Minibinder mutations against a bacterial EF-hand domain-containing protein

The target is a bacterial EF-hand domain-containing protein, possibly just one domain of it.

Target sequence: MHRYTKAQKKKLRELAGIANERELDQEMEKLFQHFENWRSGKISCFELSDLIHKFHQGASREIWTTYAYGDPDTAVSRALVLGFLKREEISEELLKILEPRTDLFR

Starting binder, a helical miniprotein of 90 residues: NKKKKENNKILIKQLEQLIKAVKKGEISLSTIAIALKDLMEKAKKAGRYNVLGMLSSLRERVEKAVEKEKKKIDKFDKDQLIIILLKALR

Here is the predicted structure of the unmutated complex.
Amino acid sequence: MHRYTKAQKKKLRELAGIANERELDQEMEKLFQHFENWRSGKISCFELSDLIHKFHQGASREIWTTYAYGDPDTAVSRALVLGFLKREEISEELLKILEPRTDLFR
Amino acid sequence: NKKKKENNKILIKQLEQLIKAVKKGEISLSTIAIALKDLMEKAKKAGRYNVLGMLSSLRERVEKAVEKEKKKIDKFDKDQLIIILLKALR
Repeated sequence: MHRYTKAQKKKLRELAGIANERELDQEMEKLFQHFENWRSGKISCFELSDLIHKFHQGASREIWTTYAYGDPDTAVSRALVLGFLKREEISEELLKILEPRTDLFR
Repeated sequence: NKKKKENNKILIKQLEQLIKAVKKGEISLSTIAIALKDLMEKAKKAGRYNVLGMLSSLRERVEKAVEKEKKKIDKFDKDQLIIILLKALR
């Protein structure tokens, strides 16, 4: 088991919160596209309703479980690989500790 | 096709990384669950639907074990986890 200092744990929780928002924002943009398609007449209200349901049961739920149940270091490591966090947003010391965990998502 | 073949290489590499991490014993069941979720997406892209099914069943079992671990009822059998992952790798 790797041990983090109190300051590192706090920073990991902060970074996980930022990553959570960025990942959800990306999915929110996709959802917004469906609303535009409905307003322009490309899809029906029934199709939009189904897409909202799929968003809630799918991407929204999966993101919530990742950040609510996941260890912060795992969530941050995953977010680095997926591009929701940039390496320059994380100290060199913390990046070194996280590197083995990032291998799980590459 | 070439895209699915390349995605299969990615799937295999990530499966090997998870097996290594589980054998080392330094990752939590919660982390394994998140890794399994990511592997399921890779299996879909690779067209490996038998592997996807195995990963889905394994993810469900791991998530139930996470719930039980929080209640301190039962210990998850990591050796069985490794055996299932090795089957998926083949």

The site spans a helical stretch of the target, from Glu62 to Thr74, and its C-terminal end, from Asp103 to Arg106. The binder's first helix meets that end through Gln14 and Gln17, while its Ile34 and Asp38 lie against target Phe105. Binder Ser28 and Thr31 hydrogen-bond to target Asp71, and binder Lys37 and Arg59 form salt bridges with target Glu62.

All structures and binding effects here are computed, not measured. Each mutant is made from the incumbent, the best design so far, and compared with it. Mutations are always in the binder.

1. I'd call R59Q neutral for predicted binding. Arg59, in the binder's third helix, pairs with target Glu62, whereas the uncharged glutamine makes no lasting contact. Binder Lys37 also loses hydrogen bonds, while binder Ile27 gains contact with target Leu104. The Arg59 salt bridge appears dispensable, and the starting design remains the incumbent.

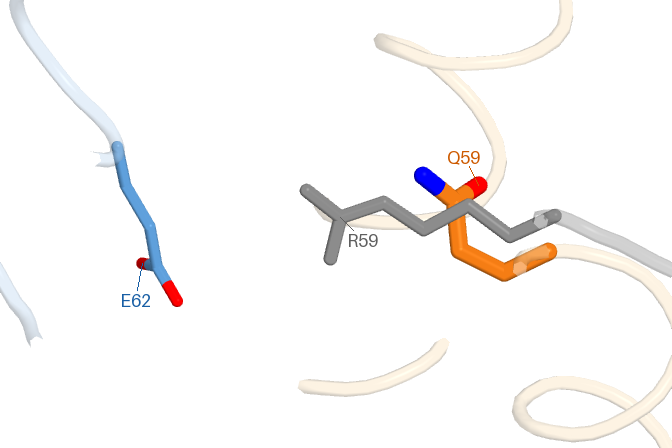
R59Q near target Glu62, with the old side chain in gray, the new one in orange and target residues in blue. Only one of the repeated predictions is pictured each time, with dashes for its possible hydrogen bonds; some don't hold up in repeat predictions, and the text doesn't count them.

2. Q17L/S28N/S30A is a predicted loss for binding. In the incumbent, Gln17 rests on target Asp103, loop residue Ser28 bonds to target Asp71, and Ser30 in the second helix grazes target Tyr69. The mutant cannot be placed reliably on the target, so its contacts offer no explanation. It is dropped.

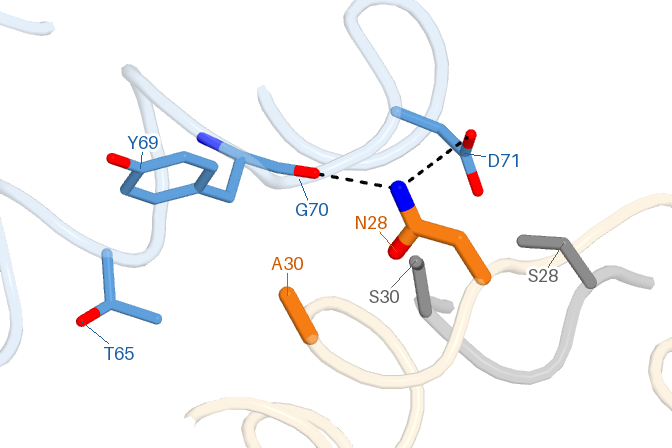
S28N and S30A with target Thr65, Tyr69, Gly70 and Asp71.

3. Next to the incumbent, Q17L/S28N/T31S is predicted to bind better. The pose shifts, and Leu17 reaches target Leu104 as well as Asp103, a good nonpolar match. Binder Gln14 and Leu18 also settle against Leu104. Asn28 keeps the bond to target Asp71 and adds backbone bonds involving target Tyr69 and Asp71. Ser31 gives up threonine's bond to target Thr74 but engages both the side chain and backbone of Asp71.

The previous mutant shares Q17L/S28N, so the difference lies in shrinking residue 31, keeping Ser30, or both. This mutant becomes the incumbent.

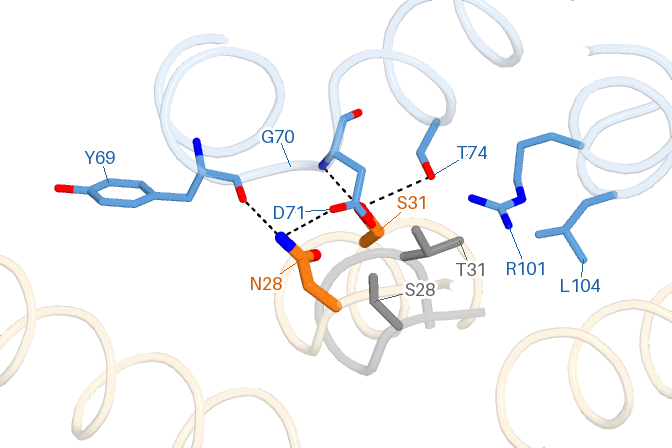
T31S and S28N with target Tyr69, Gly70, Asp71, Thr74, Arg101 and Leu104.

4. A35E is likely a setback for predicted binding. Ala35, in the second helix, sits against target Leu104 and Phe105. Glutamate keeps neither contact, and the binder adopts a different pose. A longer, charged side chain probably cannot fit against this hydrophobic pair, and Ala35 stays.

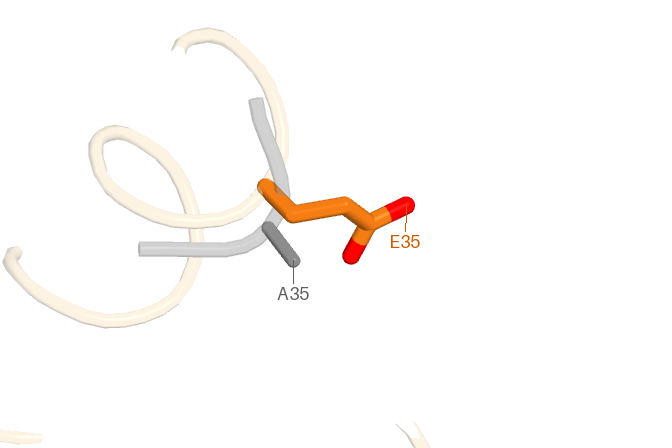
A35E, with the old binder overlaid on the new pose and no target residue near enough to draw.

5. I'd call L17R/E26R/S31R a heavy loser for predicted binding. No dependable pose emerges, and the mutant is discarded. Leu17 had covered target Leu104, Ser31 had fitted against target Asp71 and Thr74, and loop residue Glu26 had formed a salt bridge with target Arg3. Charge repulsion at 26 and crowding at 17 and 31 are all plausible, but cannot be separated.

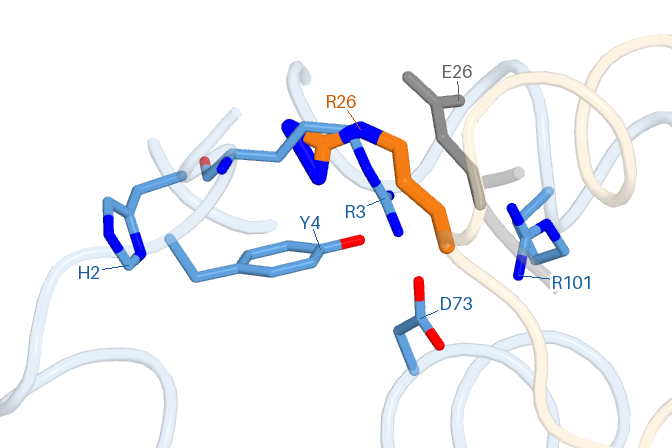
E26R, overlaid on the earlier design's pose, with target His2, Arg3, Tyr4, Asp73 and Arg101.

6. I10L/K70T is a predicted gain for binding. In the first helix, Leu10 lies against target Arg106, which isoleucine only brushed. Loop residue Thr70 gives up lysine's contact with target Tyr69, and binder Ile27 picks up target Arg101. Closer packing at the target's C-terminal end may help, though neither mutation is tested alone. Both are carried forward.

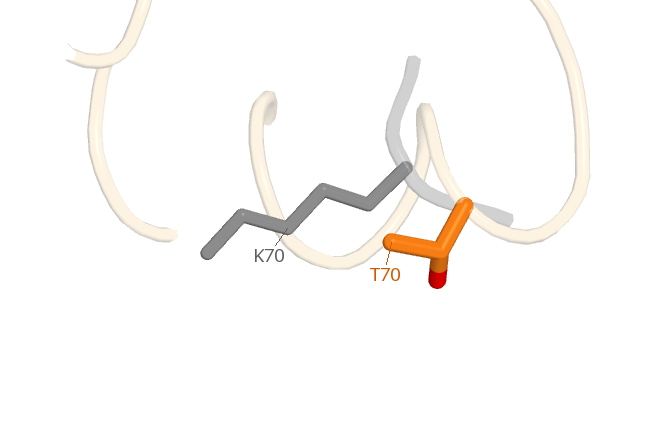
K70T, with the old binder overlaid on the new pose and no target residue in range.

7. Next to the incumbent, S30G/A35Q/K37V/K42M is predicted to bind far worse. The pose changes, and all four second-helix positions lose their target partners: Tyr69 for Ser30, Leu104 and Phe105 for Ala35, Glu62 for Lys37, and the backbone of Phe105 and Arg106 for Lys42. Valine and methionine cannot reproduce lysine's polar bonds, and glutamine at 35 may crowd the interface as glutamate seemed to. None is kept.

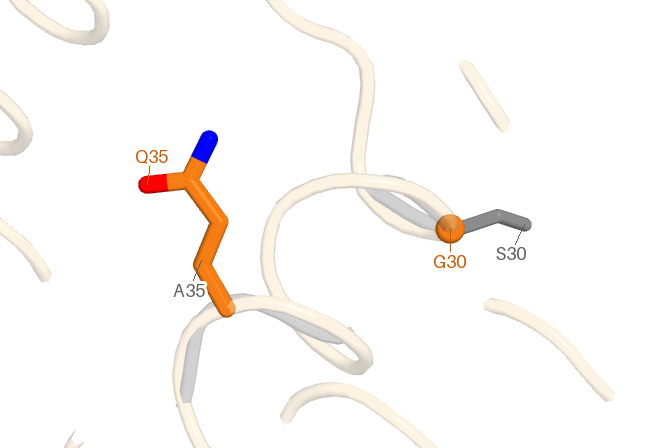
A35Q and S30G, with the old binder overlaid on the new pose and no target residue close by.

8. L10S/L17H/G25Q/S31G is likely a large setback for modelled binding. Ser10 only skims target Arg106, and His17 keeps target Asp103 but loses Leu104. Gly31 has no hydroxyl to offer target Asp71, and binder Asn28 loses its backbone bonds to that loop too. Gln25 gains a backbone bond to target Met1, apparently too little to compensate. The incumbent stands.

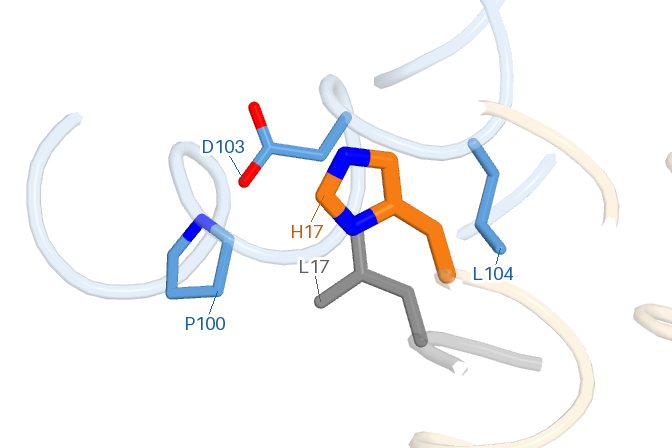
L17H with target Pro100, Asp103 and Leu104.

9. I'd call L29K a loser for predicted binding. Neither side chain at this second-helix position holds a target contact, though binder Ile27 slips off target Arg101. The contacts explain little. Leucine may support the binder's own fold, and it is retained.

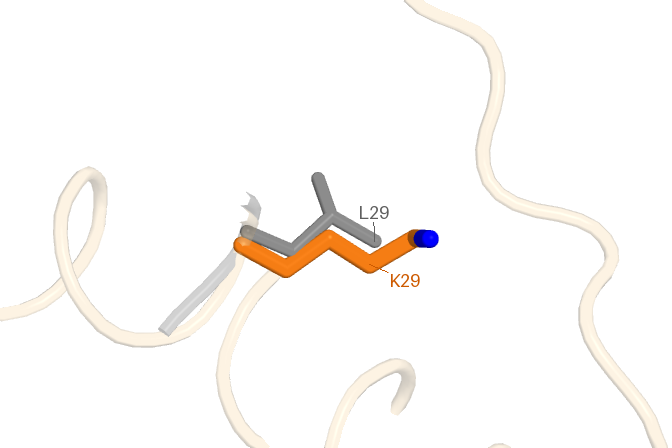
L29K, with no target residue near enough to show.

10. S30A/I34A is a computed loss for binding. Ala30 still meets target Tyr69, but Ala34 only grazes target Thr66 and Phe105, where isoleucine packed firmly. Binder Leu17 also loses target Leu104. New salt bridges form elsewhere, yet seemingly do not make up for the thinner nonpolar packing. The pair is dropped.

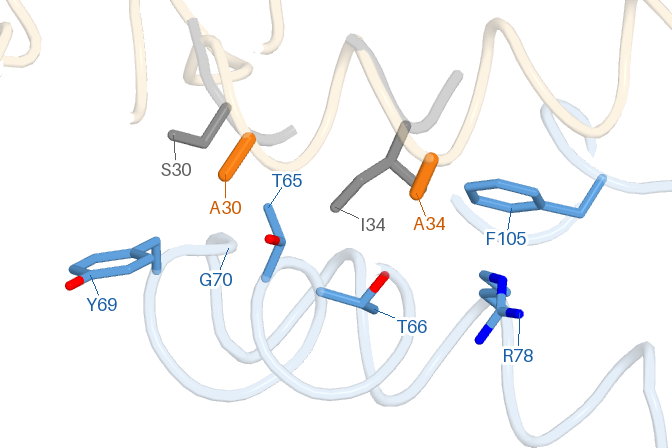
I34A and S30A with target Thr65, Thr66, Tyr69, Gly70, Arg78 and Phe105.

11. Next to the incumbent, L17I/K42F is expected to bind much worse. Ile17 keeps leucine's partners, target Asp103 and Leu104, but Phe42 cannot donate lysine's hydrogen bonds to the backbone of target Phe105 and Arg106. Binder Gln14 loses its bond to Asp103, and binder Ala35 leaves Phe105. The missing donor at 42 is the more obvious suspect, although isoleucine's branching may also matter. Neither is kept.

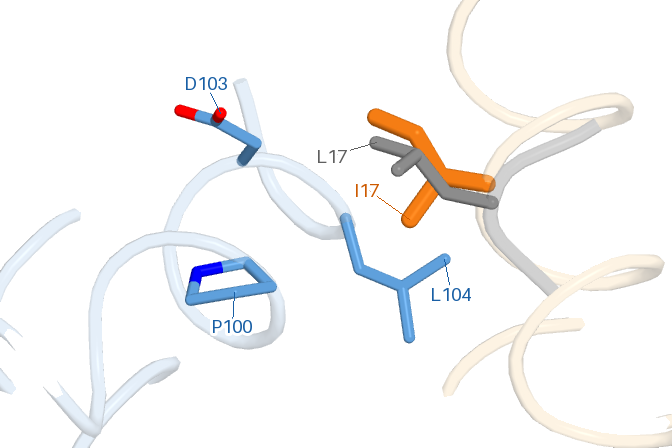
L17I with target Pro100, Asp103 and Leu104.

12. M40T/K42R/R61G is likely an improvement in predicted binding. Arg42 remains a positively charged donor and bonds to the backbone of target Arg106, though no longer to Phe105. Binder positions 40 and 61, in the second and third helices, make no stable target contact before or after, and binder Leu10 loses Arg106. The contacts do not account for the gain. All three enter the incumbent.

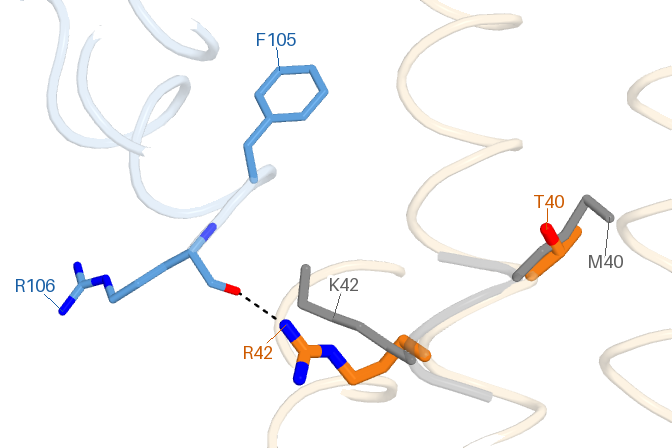
K42R and M40T with target Phe105 and Arg106.

13. I'd call K20G/A21F/I34V/D38A a winner for predicted binding. In the first helix, Ala21 had just reached target Arg101, whereas the phenylalanine ring covers target Pro100, Arg101 and Leu104. Val34 keeps target Thr66 and Phe105 and adds Thr65. Ala38 holds the Phe105 contact without putting a charge beside the ring, and position 20 stays out of contact. Binder Glu63 also gains a salt bridge with target Arg61.

A larger, less polar contact surface is a reasonable explanation, but the credit belongs to the set, which is carried forward.

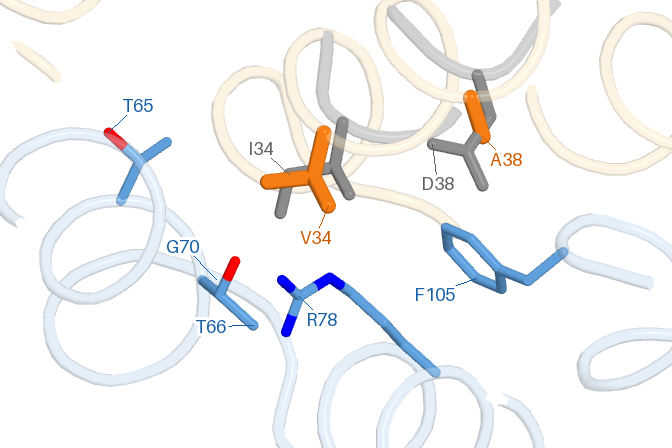
I34V and D38A with target Thr65, Thr66, Gly70, Arg78 and Phe105.

14. K3E/S30A/E67A is binding-neutral in the predictions. Position 3 makes no lasting contact either way. Ala30 rests on target Tyr69 as serine did, and binder Val66 joins it there. Ala67, in the third helix, forfeits glutamate's salt bridge with target Arg61. Unless effects cancel, neither that bridge nor the Ser30 hydroxyl matters much here. The incumbent is unchanged.

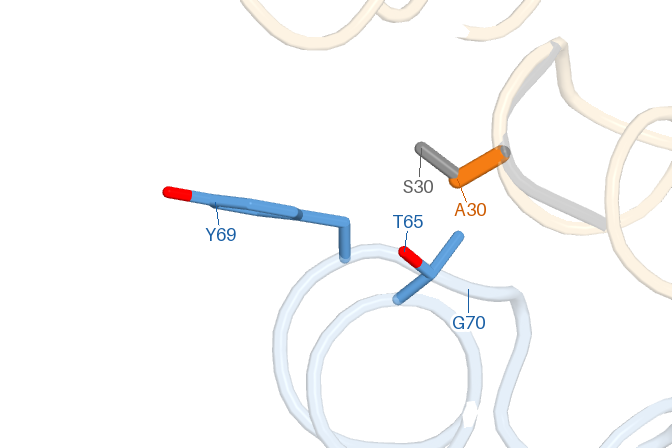
S30A with target Thr65, Tyr69 and Gly70.

15. Next to the incumbent, Q14L/L17V/N28H is predicted to bind far worse. Gln14 bonds to the backbone of target Asp103, Leu104 and Arg106, while leucine merely leans on Asp103. The shorter Val17 keeps only Leu104. His28 preserves the backbone bonds to target Tyr69 and Asp71 but loses asparagine's other Asp71 bond and its close packing. Binder Ala35 also comes off target Leu104 and Phe105. Both polar anchors appear weakened, and the mutant is dropped.

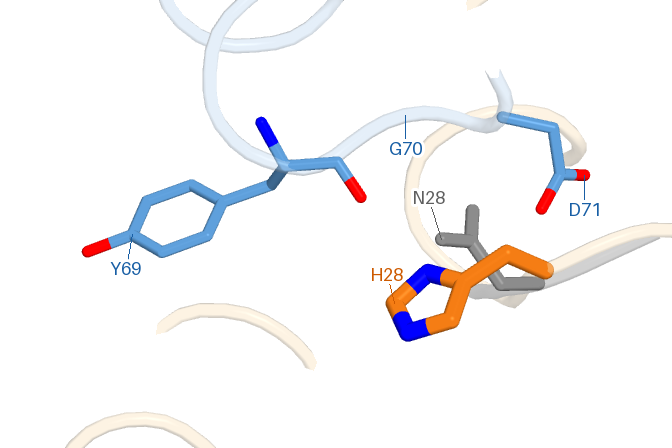
N28H with target Tyr69, Gly70 and Asp71.

16. E26L/A35L/E67D is likely a setback for computed binding. Leu26 keeps its backbone bond to target Arg101 but loses the salt bridge with target Arg3, while Asp67 still pairs with target Arg61. Leu35 touches target Leu104 and Phe105, yet binder Leu18 loses the former and binder Val34 and Ala38 lose the latter. This suggests that even nonpolar bulk at 35 wedges the surfaces apart. None is kept.

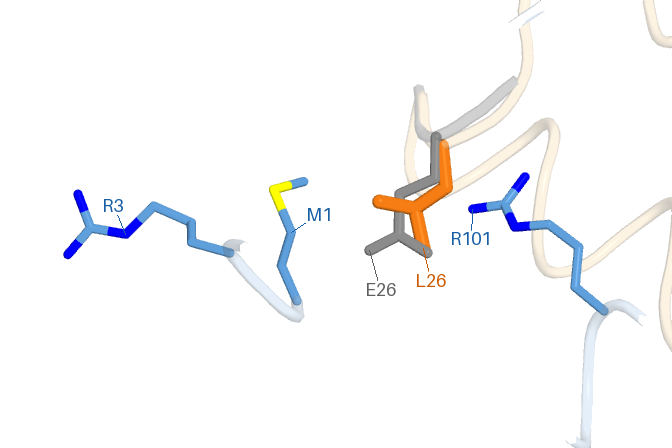
E26L with target Met1, Arg3 and Arg101.

17. I'd call E69G a winner for predicted binding. This binder loop position has no persistent target contact as either residue, so the contacts give no reason. Glycine may let the loop turn more easily, or removing a negative charge may help. The mutation is kept.

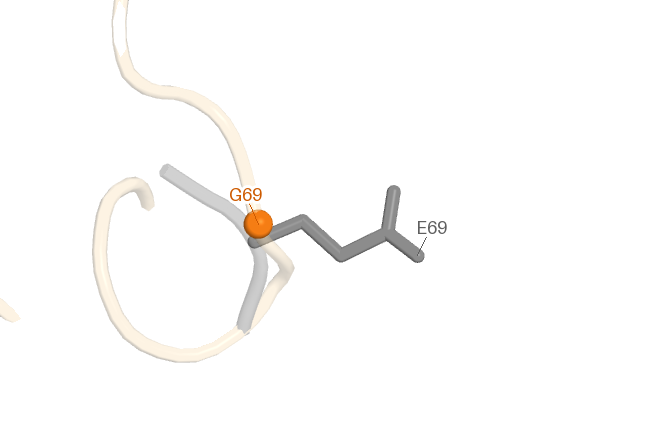
E69G, with no target residue close enough to draw.

This last mutant is the best design overall and is predicted to bind far better than the start, with a confidently modelled interface. It carries I10L/Q17L/K20G/A21F/S28N/T31S/I34V/D38A/M40T/K42R/R61G/E69G/K70T.

Final sequence: NKKKKENNKLLIKQLELLIGFVKKGEINLSSIAVALKALTERAKKAGRYNVLGMLSSLREGVEKAVEKGTKKIDKFDKDQLIIILLKALR

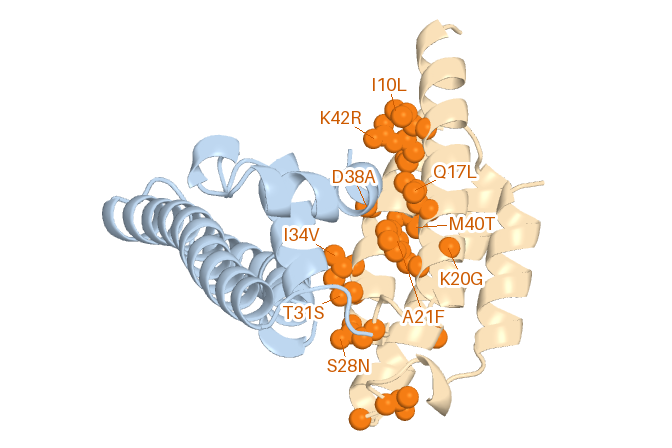
The whole final complex, with the target in pale blue, the binder in pale orange and side chains that differ from the start as orange spheres.

The predictions favor a close nonpolar fit around target Leu104 and Phe105. On the binder, that means leucine at 17, an aromatic ring at 21 that also covers target Pro100 and Arg101, a medium branched side chain at 34, and alanine at 35 and 38. They also favor hydrogen-bond donors at the edges: binder Gln14 and Arg42 or Lys42 for the target's C-terminal backbone, and binder Asn28 and a small Ser31 for the loop around target Asp71. The best design has binder Lys13, Glu26 and Lys37 facing target Asp103, Arg3 and Glu62 respectively, while salt bridges from the third helix seem optional.

The predictions argue against enlarging binder Ala35 or putting lysine in place of Leu29, which both do worse as single mutations. Less certainly, since the evidence comes from combinations, they disfavor nonpolar residues at 14 or 42, polar or beta-branched replacements for Leu17, loss of the acid at 26, arginine or glycine at 31, and trimming 34 to alanine.